# A nanobody against ribonuclease HI, side chain by side chain

A tyrosine sits on a loop of ribonuclease HI from an unclassified Lactobacillus, and the starting nanobody gathers aromatic side chains around it. The rest of the site runs across nearby helices to a strand. All the structures and binding effects described here are computed predictions, and none has been measured.

Target: MQLYTDAATTPANHQSAAGILLVEAGKQHQFKQVLPPSDNHTAEFLAAIAGFKLILDTYGPNQAVFFFTDSQVVAESVSKAYSKSFSVELKTLLHLQDQCQVVITRWIPESENHGAHQLAQQGLHLKA

Starting nanobody: EVQLVESGGGLVQAGGSLRLSCVASGIPFEHQTWAWYRQPPGNERDWVATIRQSVKDKADSVKGRFTVSRDNAKNTLYLQMNSLEPEDTATYYCWDGNQSIWGQGTLVTVSS

Predicted complex (target, then binder):
Amino acid sequence: MQLYTDAATTPANHQSAAGILLVEAGKQHQFKQVLPPSDNHTAEFLAAIAGFKLILDTYGPNQAVFFFTDSQVVAESVSKAYSKSFSVELKTLLHLQDQCQVVITRWIPESENHGAHQLAQQGLHLKA
Amino acid sequence: EVQLVESGGGLVQAGGSLRLSCVASGIPFEHQTWAWYRQPPGNERDWVATIRQSVKDKADSVKGRFTVSRDNAKNTLYLQMNSLEPEDTATYYCWDGNQSIWGQGTLVTVSS
């Protein structure tokens, strides 16, 4: 299955939301949710975490997942298994990914992540 | 108690090969995210390679020369280093990304 995540954060009050697009058996499943108030990098990690929690809750463990993010910080942190600034968020994400059979994490440009981006923007209008 | 112990370092001439080992104890080995880092003299630790599940990633500087692997039955992580260059001289560390634990390090010296 393919997982796309993105986060949206307003600068004024750090209001944050996740956009989650899951492609399974050729069908798109769209989700949006409120996140804790966060800076943009933290919010990207939280959106990824929310995406993997959704997979695990809906489909259970041992799924093969292609994970797409436009956050270089998230993608590089996963590849290097290390983050100086986001160690807590990375450890949470790695623990969720390890419950999958295999996860391929791929960075994509924002122009290729429109679906998750629009869902994240819509999520900013949800009530907590 | 969780311990990570690297071995296999030493002095080697440029163009040579070494195989580093990291033995883990006190944790489940199979489901961890494992990485090799190296610290050249007087410098910060640099990422070398990661292995998790069946996925491997490597730094561009070592692509085609180094291979990370593991033996789950022996709780051992490996780094096969080929075509060594003087710039590969460093202390090599294994890293458990899930537990945030470093090994003690093993010194590799590549002479010209």

Numbering is sequential along each chain, with no antibody scheme applied. Each candidate is made from and compared with the parent, the best design so far.

1. T33L in CDR1 is paired with Q53G in CDR2. Binder T33 only grazes target A81, L94 and D98, while Q53 hydrogen-bonds to the target backbone at Q97, C100 and V103 and rests against V102. Computed binding goes down sharply, and no reliable pose emerges. Losing the glutamine's hydrogen bonds is a plausible cause, though the leucine may contribute.

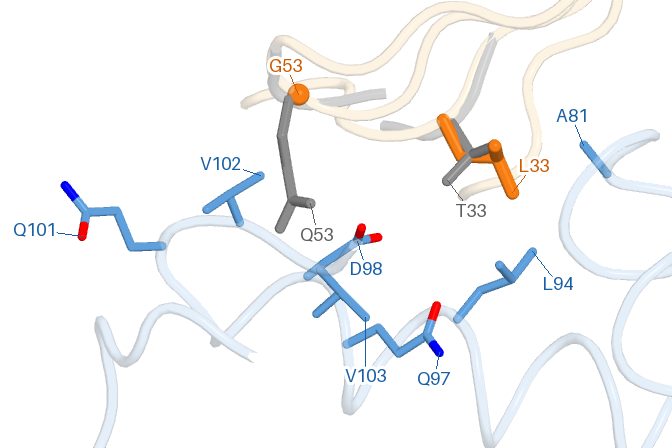
Q53G and T33L on the parent's pose, with old side chains gray, new ones orange and target residues, including L94, Q97 and V102, blue. In every panel, a dashed line is a polar contact in that particular model; the description keeps to bonds found in a majority of the models.

2. Q53W alone replaces the same backbone-binding glutamine with tryptophan. Predicted affinity increases, and this candidate becomes the parent. W53 lies against target Q97, V102 and V103 and hydrogen-bonds to the backbone of Q101, while binder Q32 gains contact with target D98. The broad indole probably suits the strand's nonpolar valines while still offering a hydrogen bond donor.

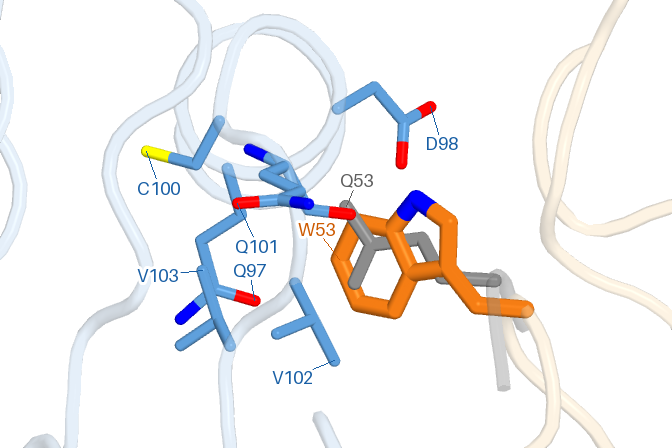
Q53W beside target Q97, Q101, V102 and V103.

3. T33K puts a charge at the lightly touching CDR1 position, and T50Y replaces a CDR2 threonine that hydrogen-bonds to the backbone of target S79. The modelled interaction gets much weaker, with no dependable placement of the binder. Either larger side chain could crowd the interface.

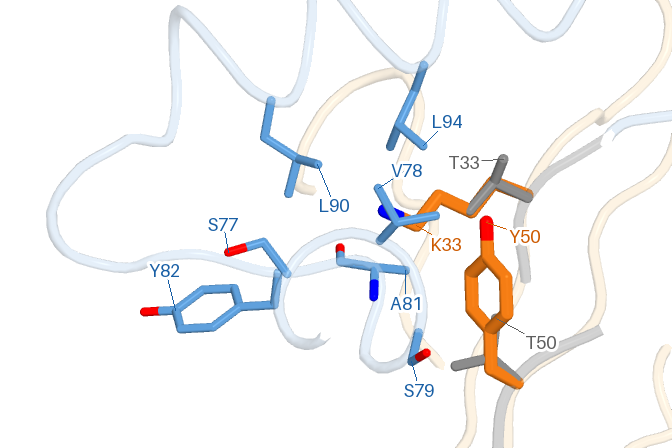
T33K and T50Y on the parent's pose, near target S79, A81 and L94.

4. W95F changes a CDR3 tryptophan that presses on target A81 and Y82 and hydrogen-bonds to the A81 backbone. This candidate comes out far behind in the prediction, and its pose is uncertain. Phenylalanine is smaller and lacks the indole NH, which suggests that aromatic character alone is insufficient here.

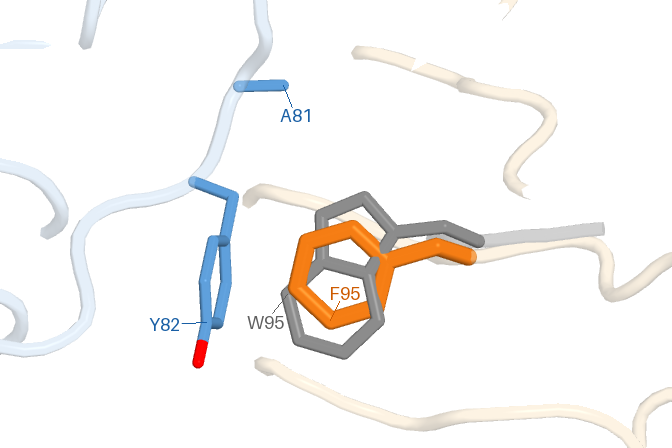
W95F with target A81 and Y82.

5. R52V replaces a CDR2 arginine that hydrogen-bonds to target Q97 and forms a salt bridge with D98. Predicted affinity decreases steeply. No trustworthy pose is available, but a short, neutral valine presumably cannot supply either polar interaction.

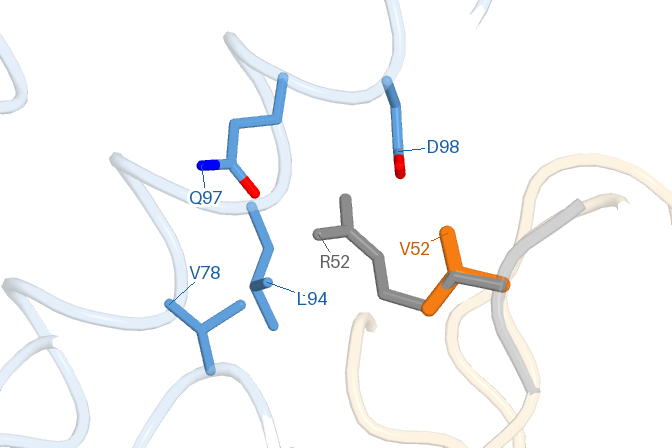
R52V on the parent's pose, near target L94, Q97 and D98.

6. T33L and R52I put hydrophobic side chains in place of the threonine near target L94 and the arginine that engages target Q97 and D98. Computed binding goes far down, leaving the pose unresolved. Losing the arginine could account for this, so the leucine's own effect remains unknown.

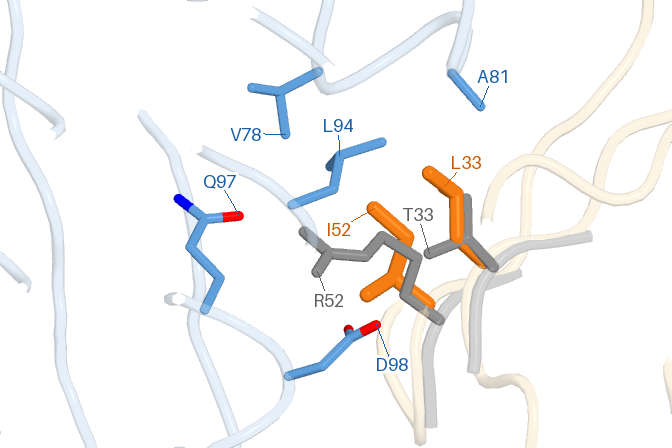
R52I and T33L on the parent's pose, with target A81, L94, Q97 and D98.

7. W53G removes the indole lying on target Q97, V102 and V103, while N98Q lengthens a CDR3 asparagine that hydrogen-bonds to target D98. The modelled interaction gets weaker. G53 has no consistent contact, and binder Q98 merely brushes the helix. Target D98 also loses its contact with binder Q32 and its salt bridge to R52, suggesting that the disturbance spreads beyond the substituted positions.

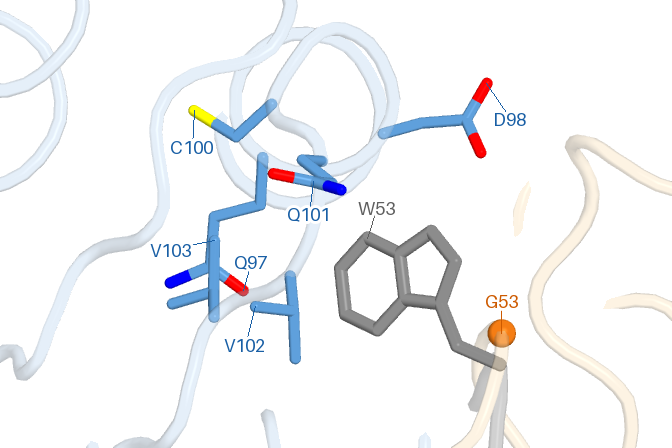
W53G near target Q97, D98, V102 and V103.

8. V55L enlarges a CDR2 valine that touches target I104, and N98L replaces the asparagine bonded to target D98. The pair comes out ahead in the prediction, and both join W53 in the new parent. L55 now meets target V102, and L98 rests on target L94 and H95. Binder R52 adds packing against target Q97, while binder W47 loses touch with target S79. Better nonpolar contact probably outweighs the lost hydrogen bond, though neither leucine can be credited separately.

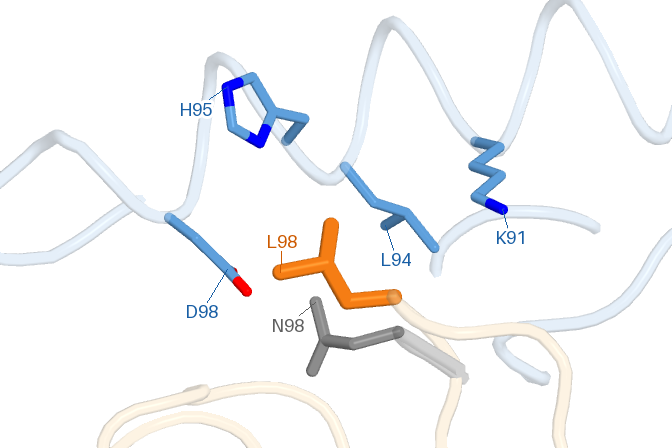
N98L beside target K91, L94, H95 and D98.

9. W53G is combined with Q99N in CDR3. The tryptophan covers target Q97 and Q101 through V103, whereas binder Q99 hardly reaches target K91. There is a large decrease in predicted affinity. N99 remains marginal, G53 holds no lasting contact, and R52 stops packing against target Q97. The missing indole is the likelier cause.

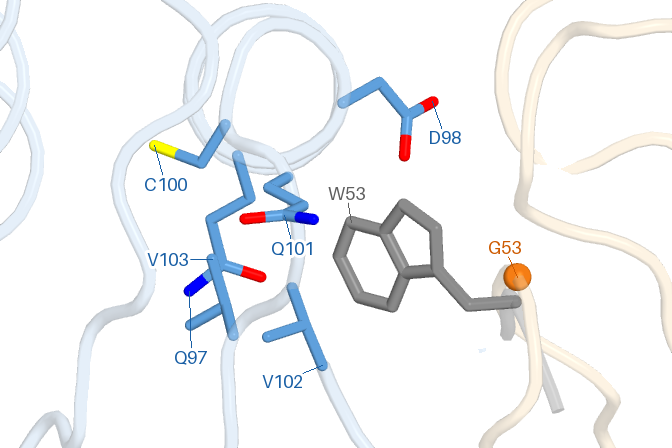
W53G with target Q97, Q101, V102 and V103.

10. R52S shortens the arginine bound to target Q97 and D98, and W53F shrinks the neighbouring ring on the target strand. The modelled interaction becomes far weaker, with no convincing pose. Since replacing R52 alone is already costly in the prediction, this says little about whether phenylalanine could serve at position 53.

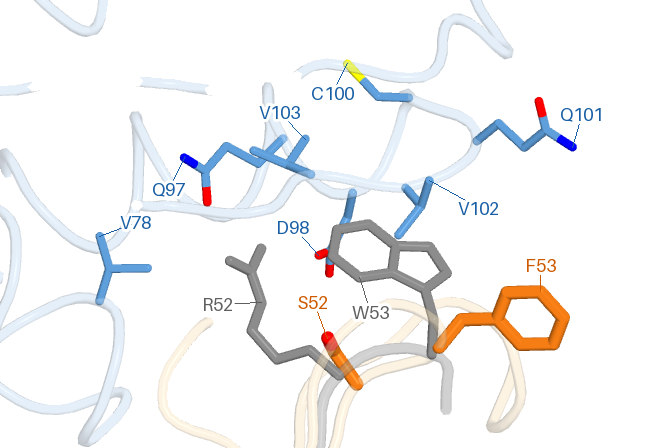
W53F and R52S on the parent's pose, near target Q97, D98 and V102.

11. T33V replaces a threonine that now rests on target L94, and G97F adds a ring to a CDR3 glycine that skims target A81 and L94. Computed binding goes down a long way. The binder adopts a different pose, with V33 on target P36 and F97 on target L35, P36 and L46. Perhaps the ring cannot fit in the original interface, although the valine's part is not isolated.

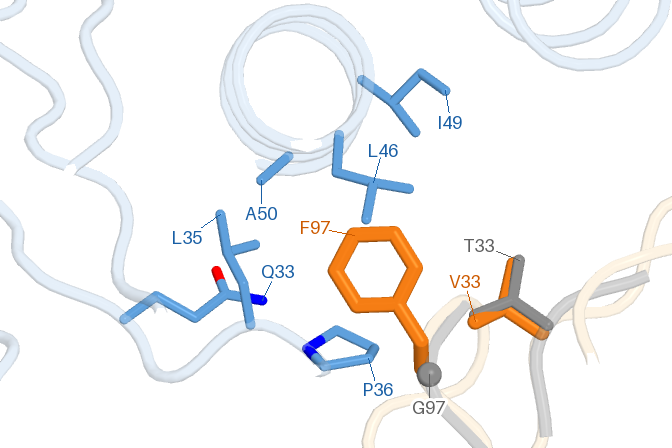
G97F and T33V, with the parent laid onto the candidate's pose, near target L35, P36 and L46.

12. W95Y puts tyrosine in place of the tryptophan on target A81 and Y82. Predicted affinity decreases. Y95 keeps contact with Y82 but loses both the packing and the backbone hydrogen bond at A81. Together with W95F, this suggests that the indole's shape and donor position suit the loop.

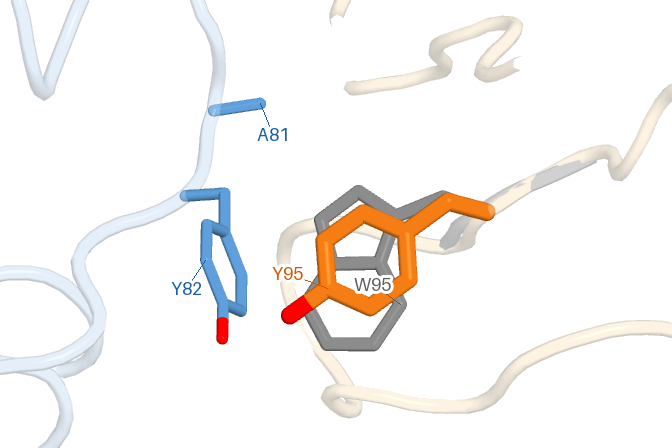
W95Y beside target A81 and Y82.

13. W53G and Q99H alter the tryptophan on the target strand and the glutamine at the fringe of target K91. In the prediction this candidate finishes far behind, and the binder cannot be placed reliably. Loss of the indole is again the likely explanation, with the histidine's effect unresolved.

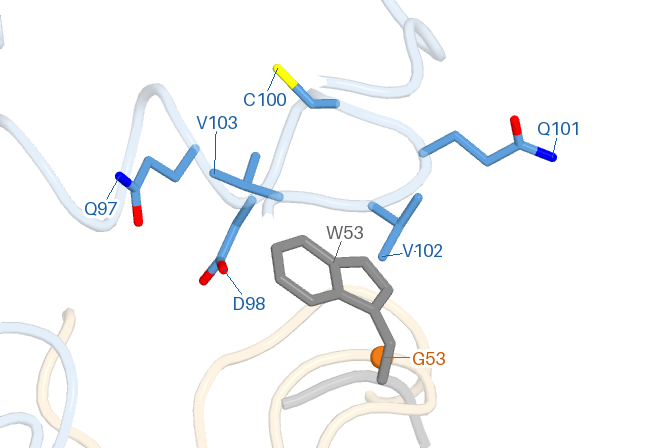
W53G alongside target Q97, C100, Q101 and V102.

14. L98Y exchanges the leucine on target L94 and H95 for a larger, more polar aromatic. The modelled interaction gets weaker. Y98 still touches H95 but no longer L94, so leucine's compact, branched shape seems to fit this helix surface better.

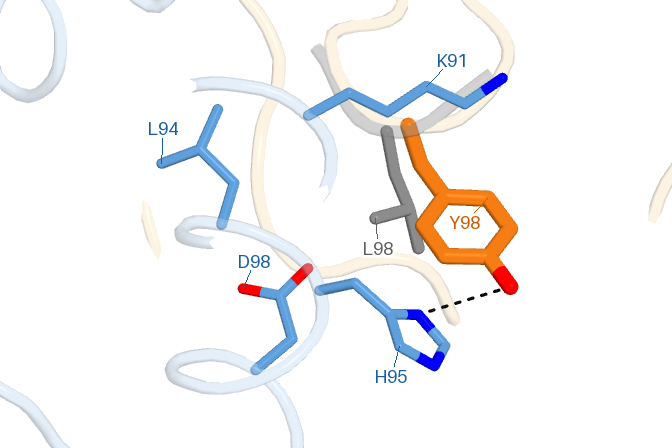
L98Y with target K91, L94, H95 and D98.

15. R52V and W53G replace the adjacent CDR2 residues that engage target Q97, D98 and Q101 through V103. Computed binding goes down heavily. No pose is credible, which is consistent with giving up both the salt bridge and the indole's packing.

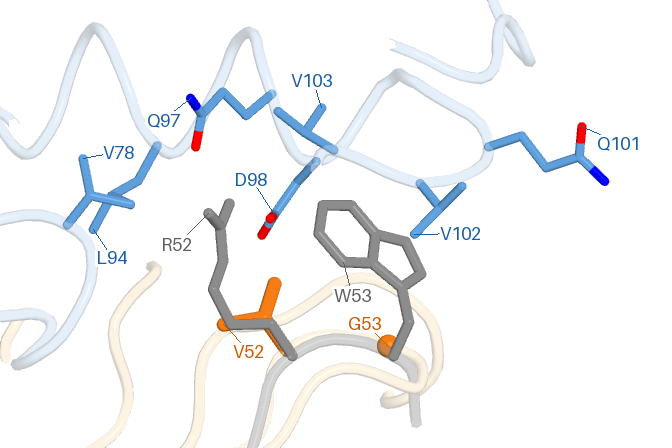
W53G and R52V on the parent's pose, near target Q97, D98, V102 and V103.

16. W53T puts a small branched residue in place of the tryptophan on the strand, and S100Q lengthens a CDR3 serine that grazes target K91. Predicted affinity decreases greatly. The pose shifts, with T53 scarcely reaching target Q101, while binder Q100 contacts target S87 and K91 and hydrogen-bonds to the S87 backbone. These new contacts apparently cannot make up for the lost coverage of the strand.

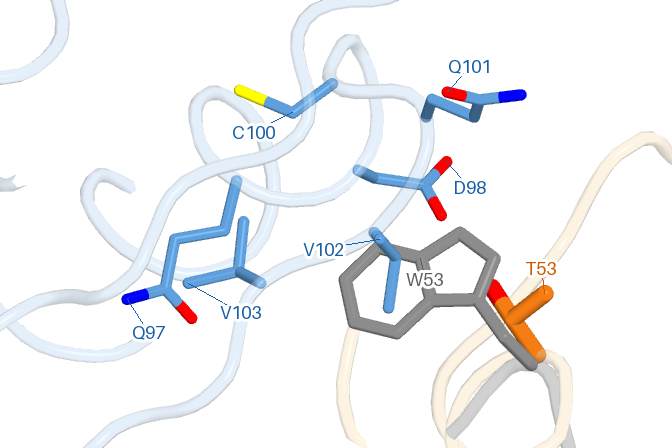
W53T near target Q97, Q101, V102 and V103.

The best design overall is candidate 8, which carries Q53W, V55L and N98L. It comes out far ahead of the starting nanobody in the prediction, and its interface is modelled with confidence.

Final nanobody: EVQLVESGGGLVQAGGSLRLSCVASGIPFEHQTWAWYRQPPGNERDWVATIRWSLKDKADSVKGRFTVSRDNAKNTLYLQMNSLEPEDTATYYCWDGLQSIWGQGTLVTVSS

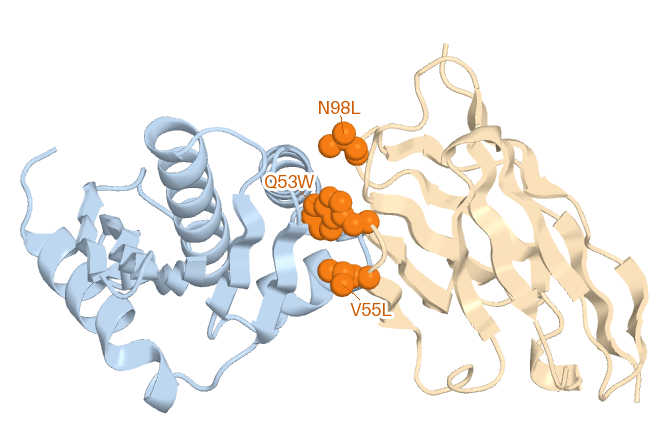
The whole final complex, with the target pale blue, the binder pale orange and the Q53W, V55L and N98L side chains as orange spheres.

For this target, the predictions favor broad packing surfaces joined to well-placed polar groups. Binder positions 52, 53 and 95 have the clearest support. Arginine at 52 reaches target Q97 and the acidic D98. Tryptophan at 53 covers target V102 and V103 and bonds to the Q101 backbone. Tryptophan at 95 bonds to the backbone of target A81 and joins framework Y37 and W102 around target Y82.

Around that core, the predictions favor leucine over tyrosine at binder position 98, against target L94 and H95. Leucine at 55 meets target V102, though its benefit is seen only together with N98L. Binder T50 and D57 add hydrogen bonds to target S79.

The predictions argue against short, neutral residues at 52, small residues at 53 and single-ring aromatics at 95. They also favor leaving binder T33, T50 and G97 as they are, although that evidence comes entirely from paired substitutions. New contacts elsewhere on the target bring no net predicted gain in the candidates whose pose moves.